# A nanobody against cobalt-precorrin 5A hydrolase

A proline just inside the N-terminus marked this site on cobalt-precorrin 5A hydrolase from Azospirillaceae. Its nonpolar ring lay in a loop, close to the exposed backbone of a second loop and the end of a helix. All structures here were computed, and the binding outcomes were judged from those models without any measurement.

Target: MVGRPLIAGIGCRRGTSLAALSSALNDALANADRTRVDLTALASWTGKGDEPGLLALAEGWGLPLHLLDSDALTAQPVSQPSAAVTTLTGLPSVAEAAARATAGPNARPLLPRHVVGGVVVALVEGT

Starting nanobody: EVQLVESGGGLVQTGDSLRLSCAASGSSLPFDHMAWFRQAPGKQRELVARVSLSGSTLYADFAKVRFTISRDTAKQTVYLQMSSLRPEDTAVYYCAVQLSIYRYWGQGTQVTVSS

Folding the sequences together gives this model.
């Protein structure tokens, strides 16, 4: 049986700890009435590809990490752009855009923007 | 369609060993990851171990010493060797395989460890 893929898009500052990332992701999942097992992938911007916390999150949770470049992110229709993210990356919302780019067209946003401890999480369901 | 068939579960005594197998069919592409999860009554399903196509492994803390995951990519089969079993290992064990963002689940096989 295949369930619909659930993608967590992550936006964070450089140097964000595994603990902060884990806390934000757990809180976002709870807010969307989902569990860790429901997640099938993590997504973020290629500029975060060397972040130790994010890499450790992916490894510890057993999830592939999909890194999207700026072109893929700017192509996404996002619900709630962020000025702070735009300033850092030139992009309106890394978390939601990365999750949507990974989930594919017709993706359903379960939680377009959730912020805990400076970490932005978006939860998007694919088809 | 991807289909998974688990086998090897059963009732065993504390300290026994068991080997679980899961054969996957329905994909011409090798799976990015193959994994075992478990779920005890009243608990959330949790990862036991995962093995990537390159052979990299990840184990839950409770599994690191006592369990070994392996895969045979040619047969599209994943194994879990469980040693020194304890009553708290009693659970339904689920095989899972991943291709890109899609995860496929087996029906589960019961492992019961009596004291």
């Amino acid at each position: 049986m295949v369930g619909r893929p659930l993608i967590a898009g992550i936006g964070c500052r450089r140097g964000t700890s595994l603990a902060a990332l884990s806390s934000a992701l757990n809180d976002a999942l709870a807010n969307a009435d989902r569990t860790r097992v429901d997640l099938t992938a993590l997504a973020s911007w290629t500029g975060k590809g060397d972040e130790p916390g994010l890499l450790a999150l992916a490894e510890g949770w057993g999830l592939p990490l999909h890194l999207l470049d700026s072109d893929a992110l700017t192509a996404q229709p996002v619900s709630q752009p962020s000025a702070a993210v735009t300033t850092l990356t030139g992009l309106p919302s890394v978390a939601e855009a990365a999750a949507r780019a990974t989930a594919g067209p017709n993706a359903r946003p379960l939680l377009p923007r959730h912020v805990v401890g400076g970490v932005v999480v978006a939860l998007v369901e694919g088809t | 369609e991807v289909q998974l068939v688990e086998s090897g579960g059963g009732l065993v005594q504390t300290g026994d060993s068991l080997r679980l197998s899961c054969a996957a069919s329905g994909s011409s592409l090798p799976f990015d990851h193959m994994a075992w999860f478990r779920q005890a009554p009243g608990k959330q399903r949790e990862l036991v171990a995962r093995v990537s196509l390159s052979g990299s492994t990840l184990y839950a803390d409770f599994a690191k010493v006592r369990f070994t995951i392996s895969r045979d990519t040619a047969k599209q089969t994943v194994y879990l060797q469980m040693s020194s079993l304890r009553p708290e290992d009693t659970a339904v064990y689920y095989c899972a395989v991943q291709l890109s963002i899609y995860r496929y689940w087996g029906q589960g096989t019961q492992v019961t460890v009596s004291s």

Numbering runs sequentially along each chain, rather than by an antibody scheme. Each round was compared with the baseline, the best design up to that point.

In the starting model, the binder's CDR3 made most of the contacts. Its I101 and Y102 met the proline, target P5, while its Q98 and R103 hydrogen-bonded to the backbone at and near target T40. Binder Y104 and W105 lay along the target's N-terminus, and R50 of CDR2 rested against target G62.

## CDR3 and the surface around P5

Round 1 combined I101→Y, Y102→Q and Y104→I, and predicted binding was much weaker. Binder I101 had nestled among target P5, I7, H66, T102 and A103, with its backbone hydrogen-bonded to T40. The two binder tyrosines had covered target P5 and V2. The variant could not be placed reliably. A bulky tyrosine may have fitted poorly in isoleucine's niche, though the three mutations could not be separated.

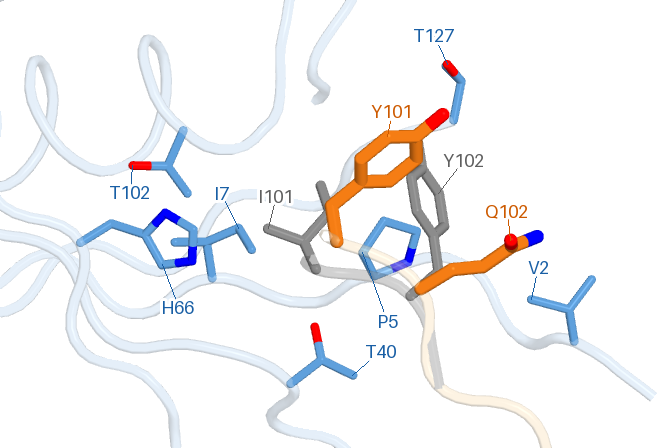
Binder I101→Y and Y102→Q, overlaid on the earlier pose near target P5, I7 and H66, with old side chains gray, new ones orange and target residues blue. The close-ups each come from a single predicted structure, whose polar contacts are dashed; the description keeps to bonds found in a majority of the models.

Round 2 tested Y102→R, which left predicted binding essentially unchanged. The arginine kept tyrosine's contact with target P5 and added a hydrogen bond to the backbone of target T127. Its long aliphatic stem could apparently stand in for the ring, but the added bond brought no net gain, so tyrosine stayed.

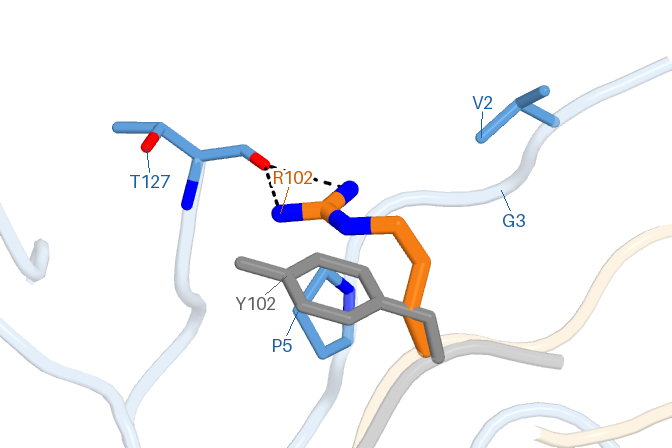
Binder Y102→R near target P5 and T127.

In round 3, Y102→S was predicted to weaken binding greatly. Tyrosine's packing against target P5 gave way to a model with no dependable binding geometry. Since arginine had been tolerated, the likely problem was reach: serine was too short to cover the proline.

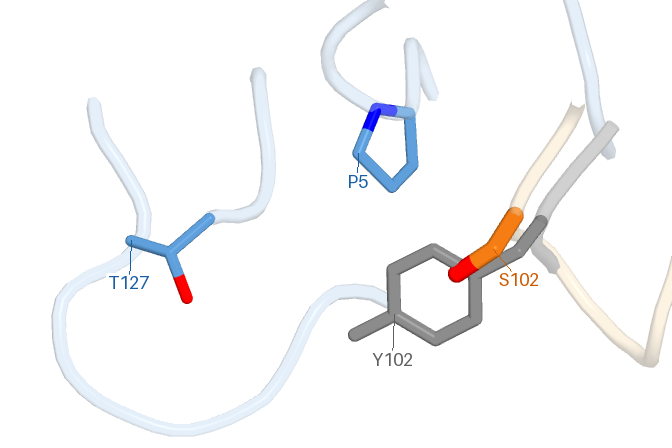
Binder Y102→S beside target P5 and T127.

Round 4 paired S100→A with Y102→F and was computed to be unfavorable. Binder S100 had only grazed target P64 and H66, while Y102 had lain against P5. The variant's placement was uncertain. Each mutation removed a hydroxyl group, so a polar tip may have mattered at either position, although the baseline contacts did not show why.

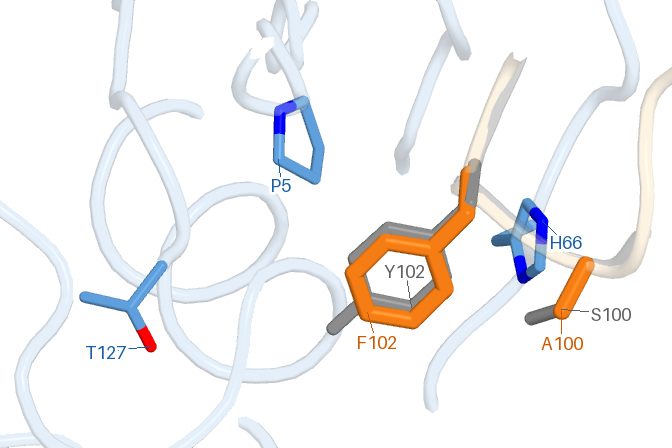
Binder Y102→F and S100→A with target P5, H66 and T127.

Round 5 introduced S100→L, and predicted binding fell sharply. The serine had been at the edge of target P64 and H66, whereas the leucine variant had no credible pose. The larger side chain may have crowded that spot or distorted the loop beside binder I101. A light contact did not mean that a position was free to change.

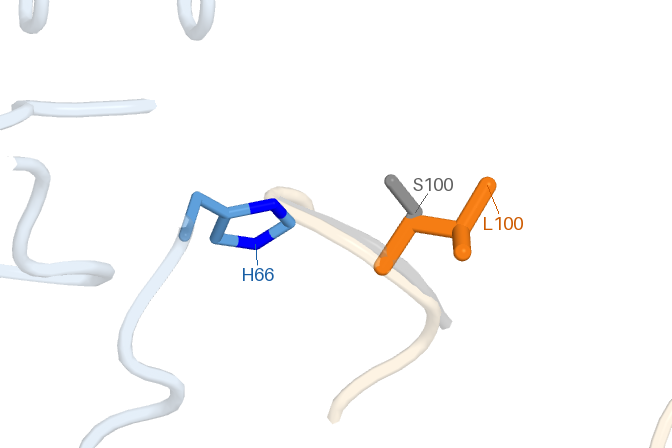
Binder S100→L next to target H66.

In round 6, R50→I, Y102→D and R103→Y together were computed to be highly unfavorable. Binder R50 had contacted target G62 and Y102 had contacted P5, while R103 had lain over target T40 and bonded to the backbone of V37 and L39. No reliable complex emerged. Aspartate was short for covering a proline, and tyrosine lacked arginine's several hydrogen-bond donors, so either could have contributed. The baseline was still the starting design.

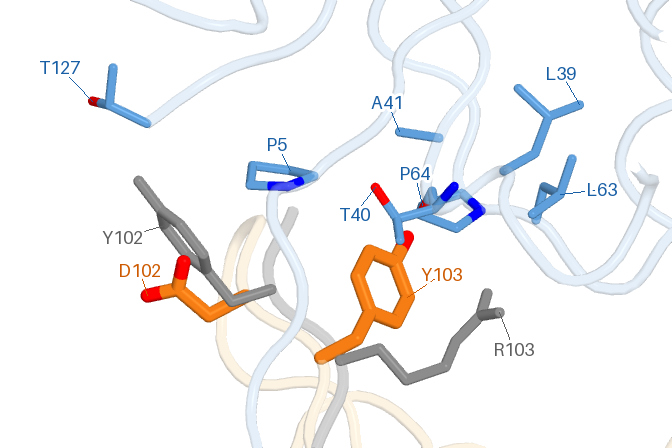
Binder R103→Y and Y102→D, superimposed on the earlier pose near target P5, L39 and T40.

## CDR1, CDR2 and the rim of the site

Round 7 made the CDR1 mutation L29→S, which was predicted to strengthen binding. Neither residue made a lasting contact with the target, so the contacts did not explain the gain. An indirect effect on loop shape was possible. This variant became the baseline.

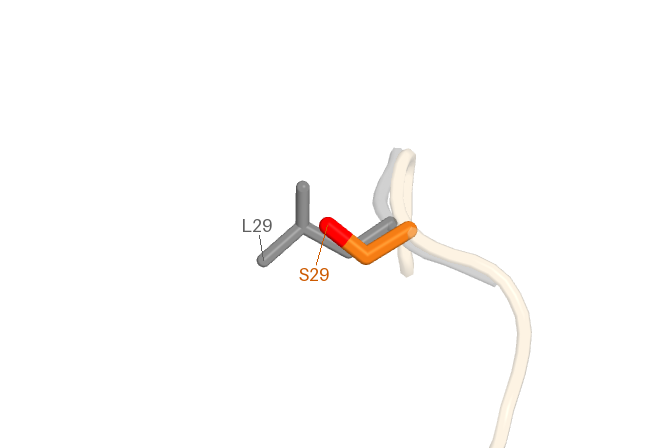
Binder L29→S, with no target residue near enough to be drawn.

Round 8 brought together L58→F, S100→D and Y102→K, and predicted binding was far weaker. Binder L58 had skimmed target E59, G60, W61 and G62 at the end of a helix, but phenylalanine brushed only G60. The aspartate gained a hydrogen bond to target H66, while the lysine made only glancing contact with P5 and T127.

Elsewhere, binder Y104 left target V2, and the backbone hydrogen bonds from binder R103 to target G3 and from binder W105 to target M1 disappeared. The new bond to the histidine evidently did not make up for the loosened hold on the N-terminus.

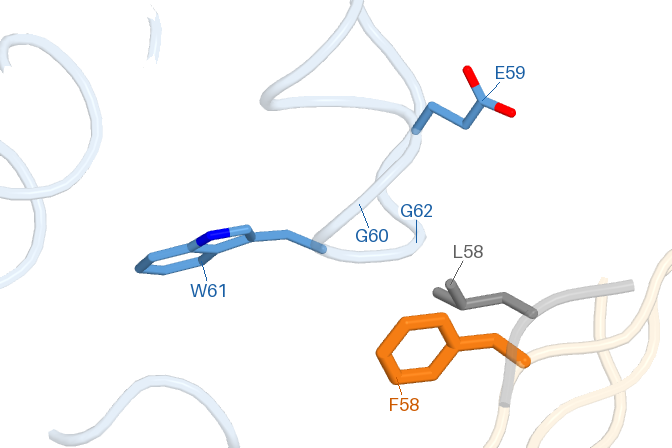
Binder L58→F facing target E59, G60, W61 and G62.

Round 9 tested L58→N, I101→L and Y104→L, which were predicted to weaken binding severely. The original residues had touched, respectively, the target's helix end, the patch of P5, I7 and H66, and V2. The variant had no trustworthy pose. Leucine branches one carbon farther out than isoleucine and may have filled the patch differently, but the other two mutations could equally have been responsible.

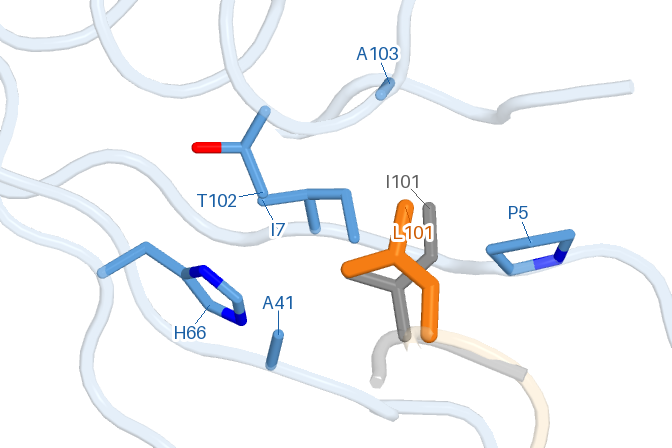
Binder I101→L among target P5, I7, H66, T102 and A103.

In round 10, L58→Y alone was computed to be unfavorable. Like phenylalanine, tyrosine brushed only target G60, giving up leucine's light contact with E59, W61 and G62. The backbone bond between binder R103 and target G3 was again lost. An aromatic ring at this rim seemed to shift the binder enough to disturb CDR3, and the L29→S design remained the baseline.

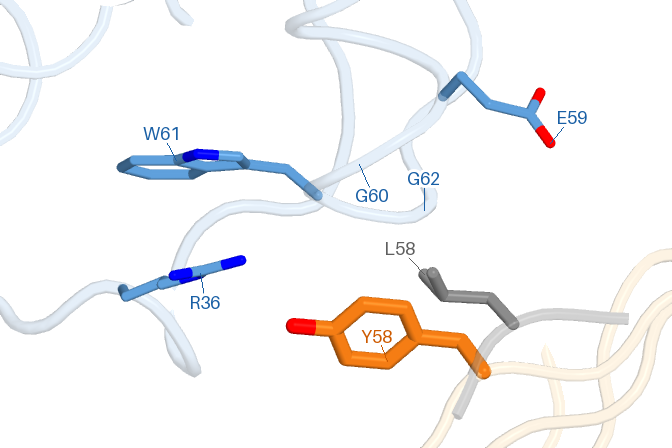
Binder L58→Y near target R36 and the stretch from E59 to G62.

## The backbone around T40

Round 11 combined S54→G with Q98→I, and predicted binding dropped steeply. Binder S54 had made no regular target contact, but Q98 had hydrogen-bonded to the backbone of target T40. The variant could not be positioned with any certainty. Isoleucine's side chain cannot form such a bond, which made it the likelier cause, though it was not tested alone.

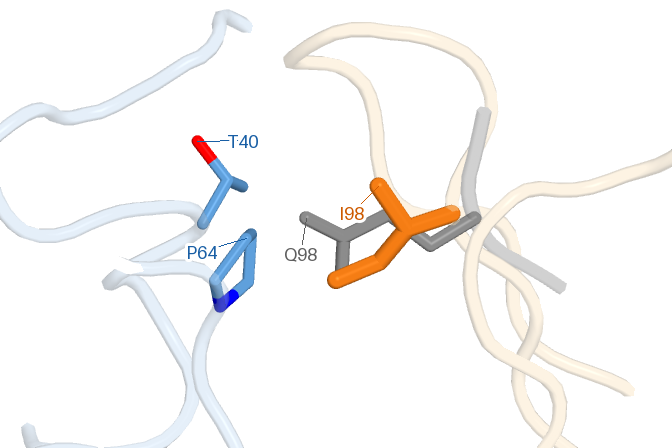
Binder Q98→I near target T40 and P64.

In round 12, Q98→M and R103→L were computed to be strongly unfavorable. The two original side chains had bonded to the target backbone at V37, L39 and T40, and binder R103 had also made its main-chain bond with target G3. The model gave no convincing arrangement for the variant. Exposed peptide groups need polar partners when they are buried, and two hydrophobic replacements probably left them unsatisfied.

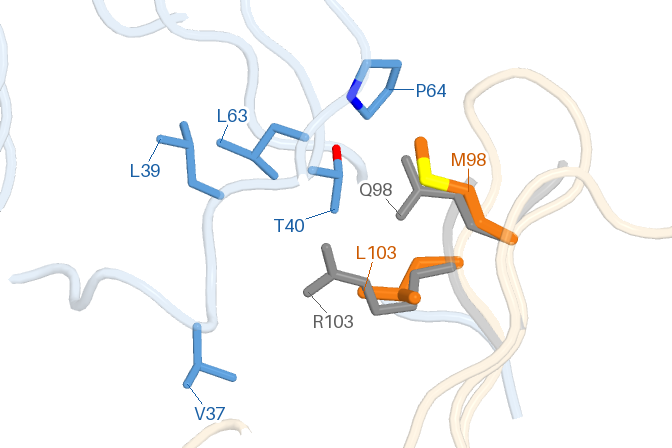
Binder R103→L and Q98→M, laid over the earlier pose beside target V37, L39 and T40.

## The loops facing G62 and P64

Round 13 tested T57→D in CDR2, and predicted binding stayed about the same. Neither threonine nor aspartate engaged the target consistently, which probably explained why the added charge mattered so little. The mutation was not carried forward.

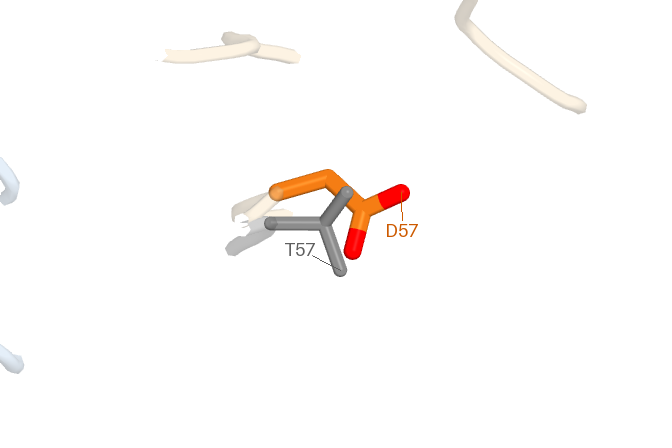
Binder T57→D, too far from the target for any of its residues to appear.

Round 14 combined S29→L, H33→F and S52→T, and predicted binding was stronger. Binder F33 lightly touched target G62 and P64, just as the histidine had, while positions 29 and 52 had no persistent contact before or after. A nonpolar ring may have suited the glycine and proline better, but the contacts did not settle the cause. All three mutations entered the baseline. The return of leucine showed that serine at position 29 was not required for a predicted gain.

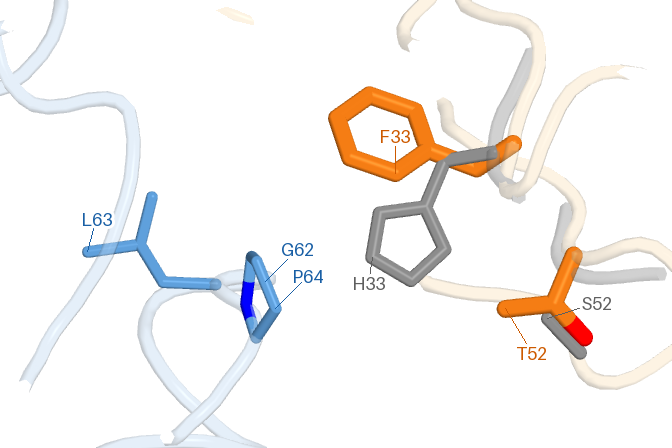
Binder H33→F and S52→T near target G62, L63 and P64.

In round 15, R50→Q and S54→G were predicted to strengthen binding. Binder Q50 retained arginine's packing against target G62 and added a hydrogen bond to its backbone, which the shorter, neutral amide may have been better placed to make. Position 54 remained out of steady contact, though glycine could have helped the loop turn, so neither mutation earned sole credit. Both were kept. The presence of S54→G here also strengthened the suspicion that Q98→I had caused the loss in round 11.

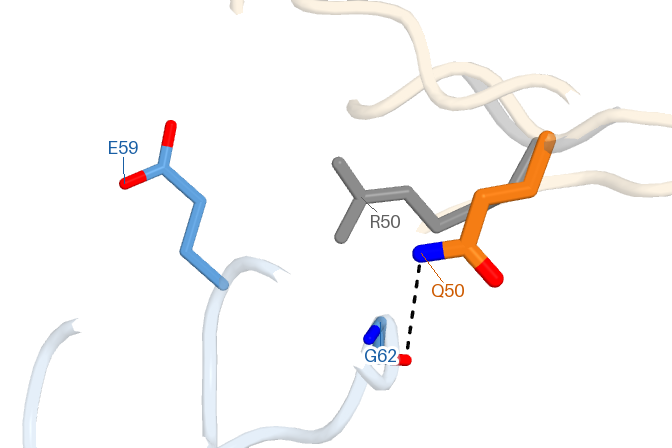
Binder R50→Q with target E59 and G62.

## The interface as a whole

The design from round 15 was the best overall, with a confidently modelled interface and much stronger predicted binding than the start. It carried H33→F, R50→Q, S52→T and S54→G, and its CDR3 was unchanged.

Final nanobody: EVQLVESGGGLVQTGDSLRLSCAASGSSLPFDFMAWFRQAPGKQRELVAQVTLGGSTLYADFAKVRFTISRDTAKQTVYLQMSSLRPEDTAVYYCAVQLSIYRYWGQGTQVTVSS

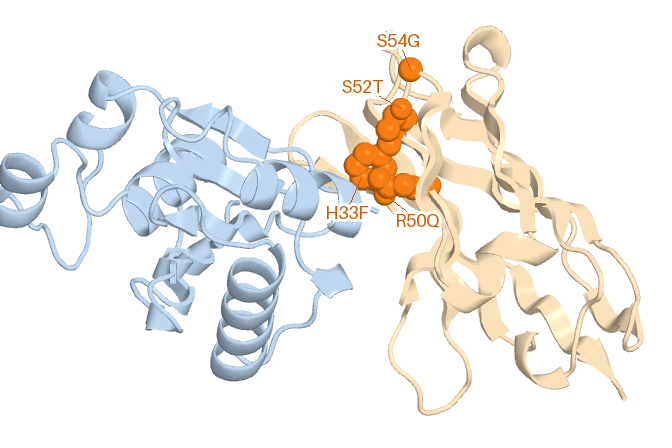
The final complex, with the target pale blue, the binder pale orange and side chains that differ from the start as orange spheres.

The predictions favored a binder that paired nonpolar packing with hydrogen bonds to the target's backbone. Binder I101 supplied a compact hydrophobic side chain for target P5, I7, T102 and A103. Binder position 102 suited a long side chain able to cover P5, either tyrosine or arginine. Polar Q98 and R103 served the target backbone at V37, L39 and T40. Binder Y104 and W105 held the target's N-terminus, and the framework residues F37, R45 and W105 packed against target V37. At the rim, the favored combination included glutamine at binder position 50, bonded to target G62, and phenylalanine at 33.

The single mutations to avoid, by these predictions, were serine at binder position 102, leucine at 100 and tyrosine at 58. Replacing I101 or Y104, or removing the polar side chains at 98 and 103, was also disfavored, though only ever tested in combination. Overall, the models favored preserving CDR3 and refining the loops beside it.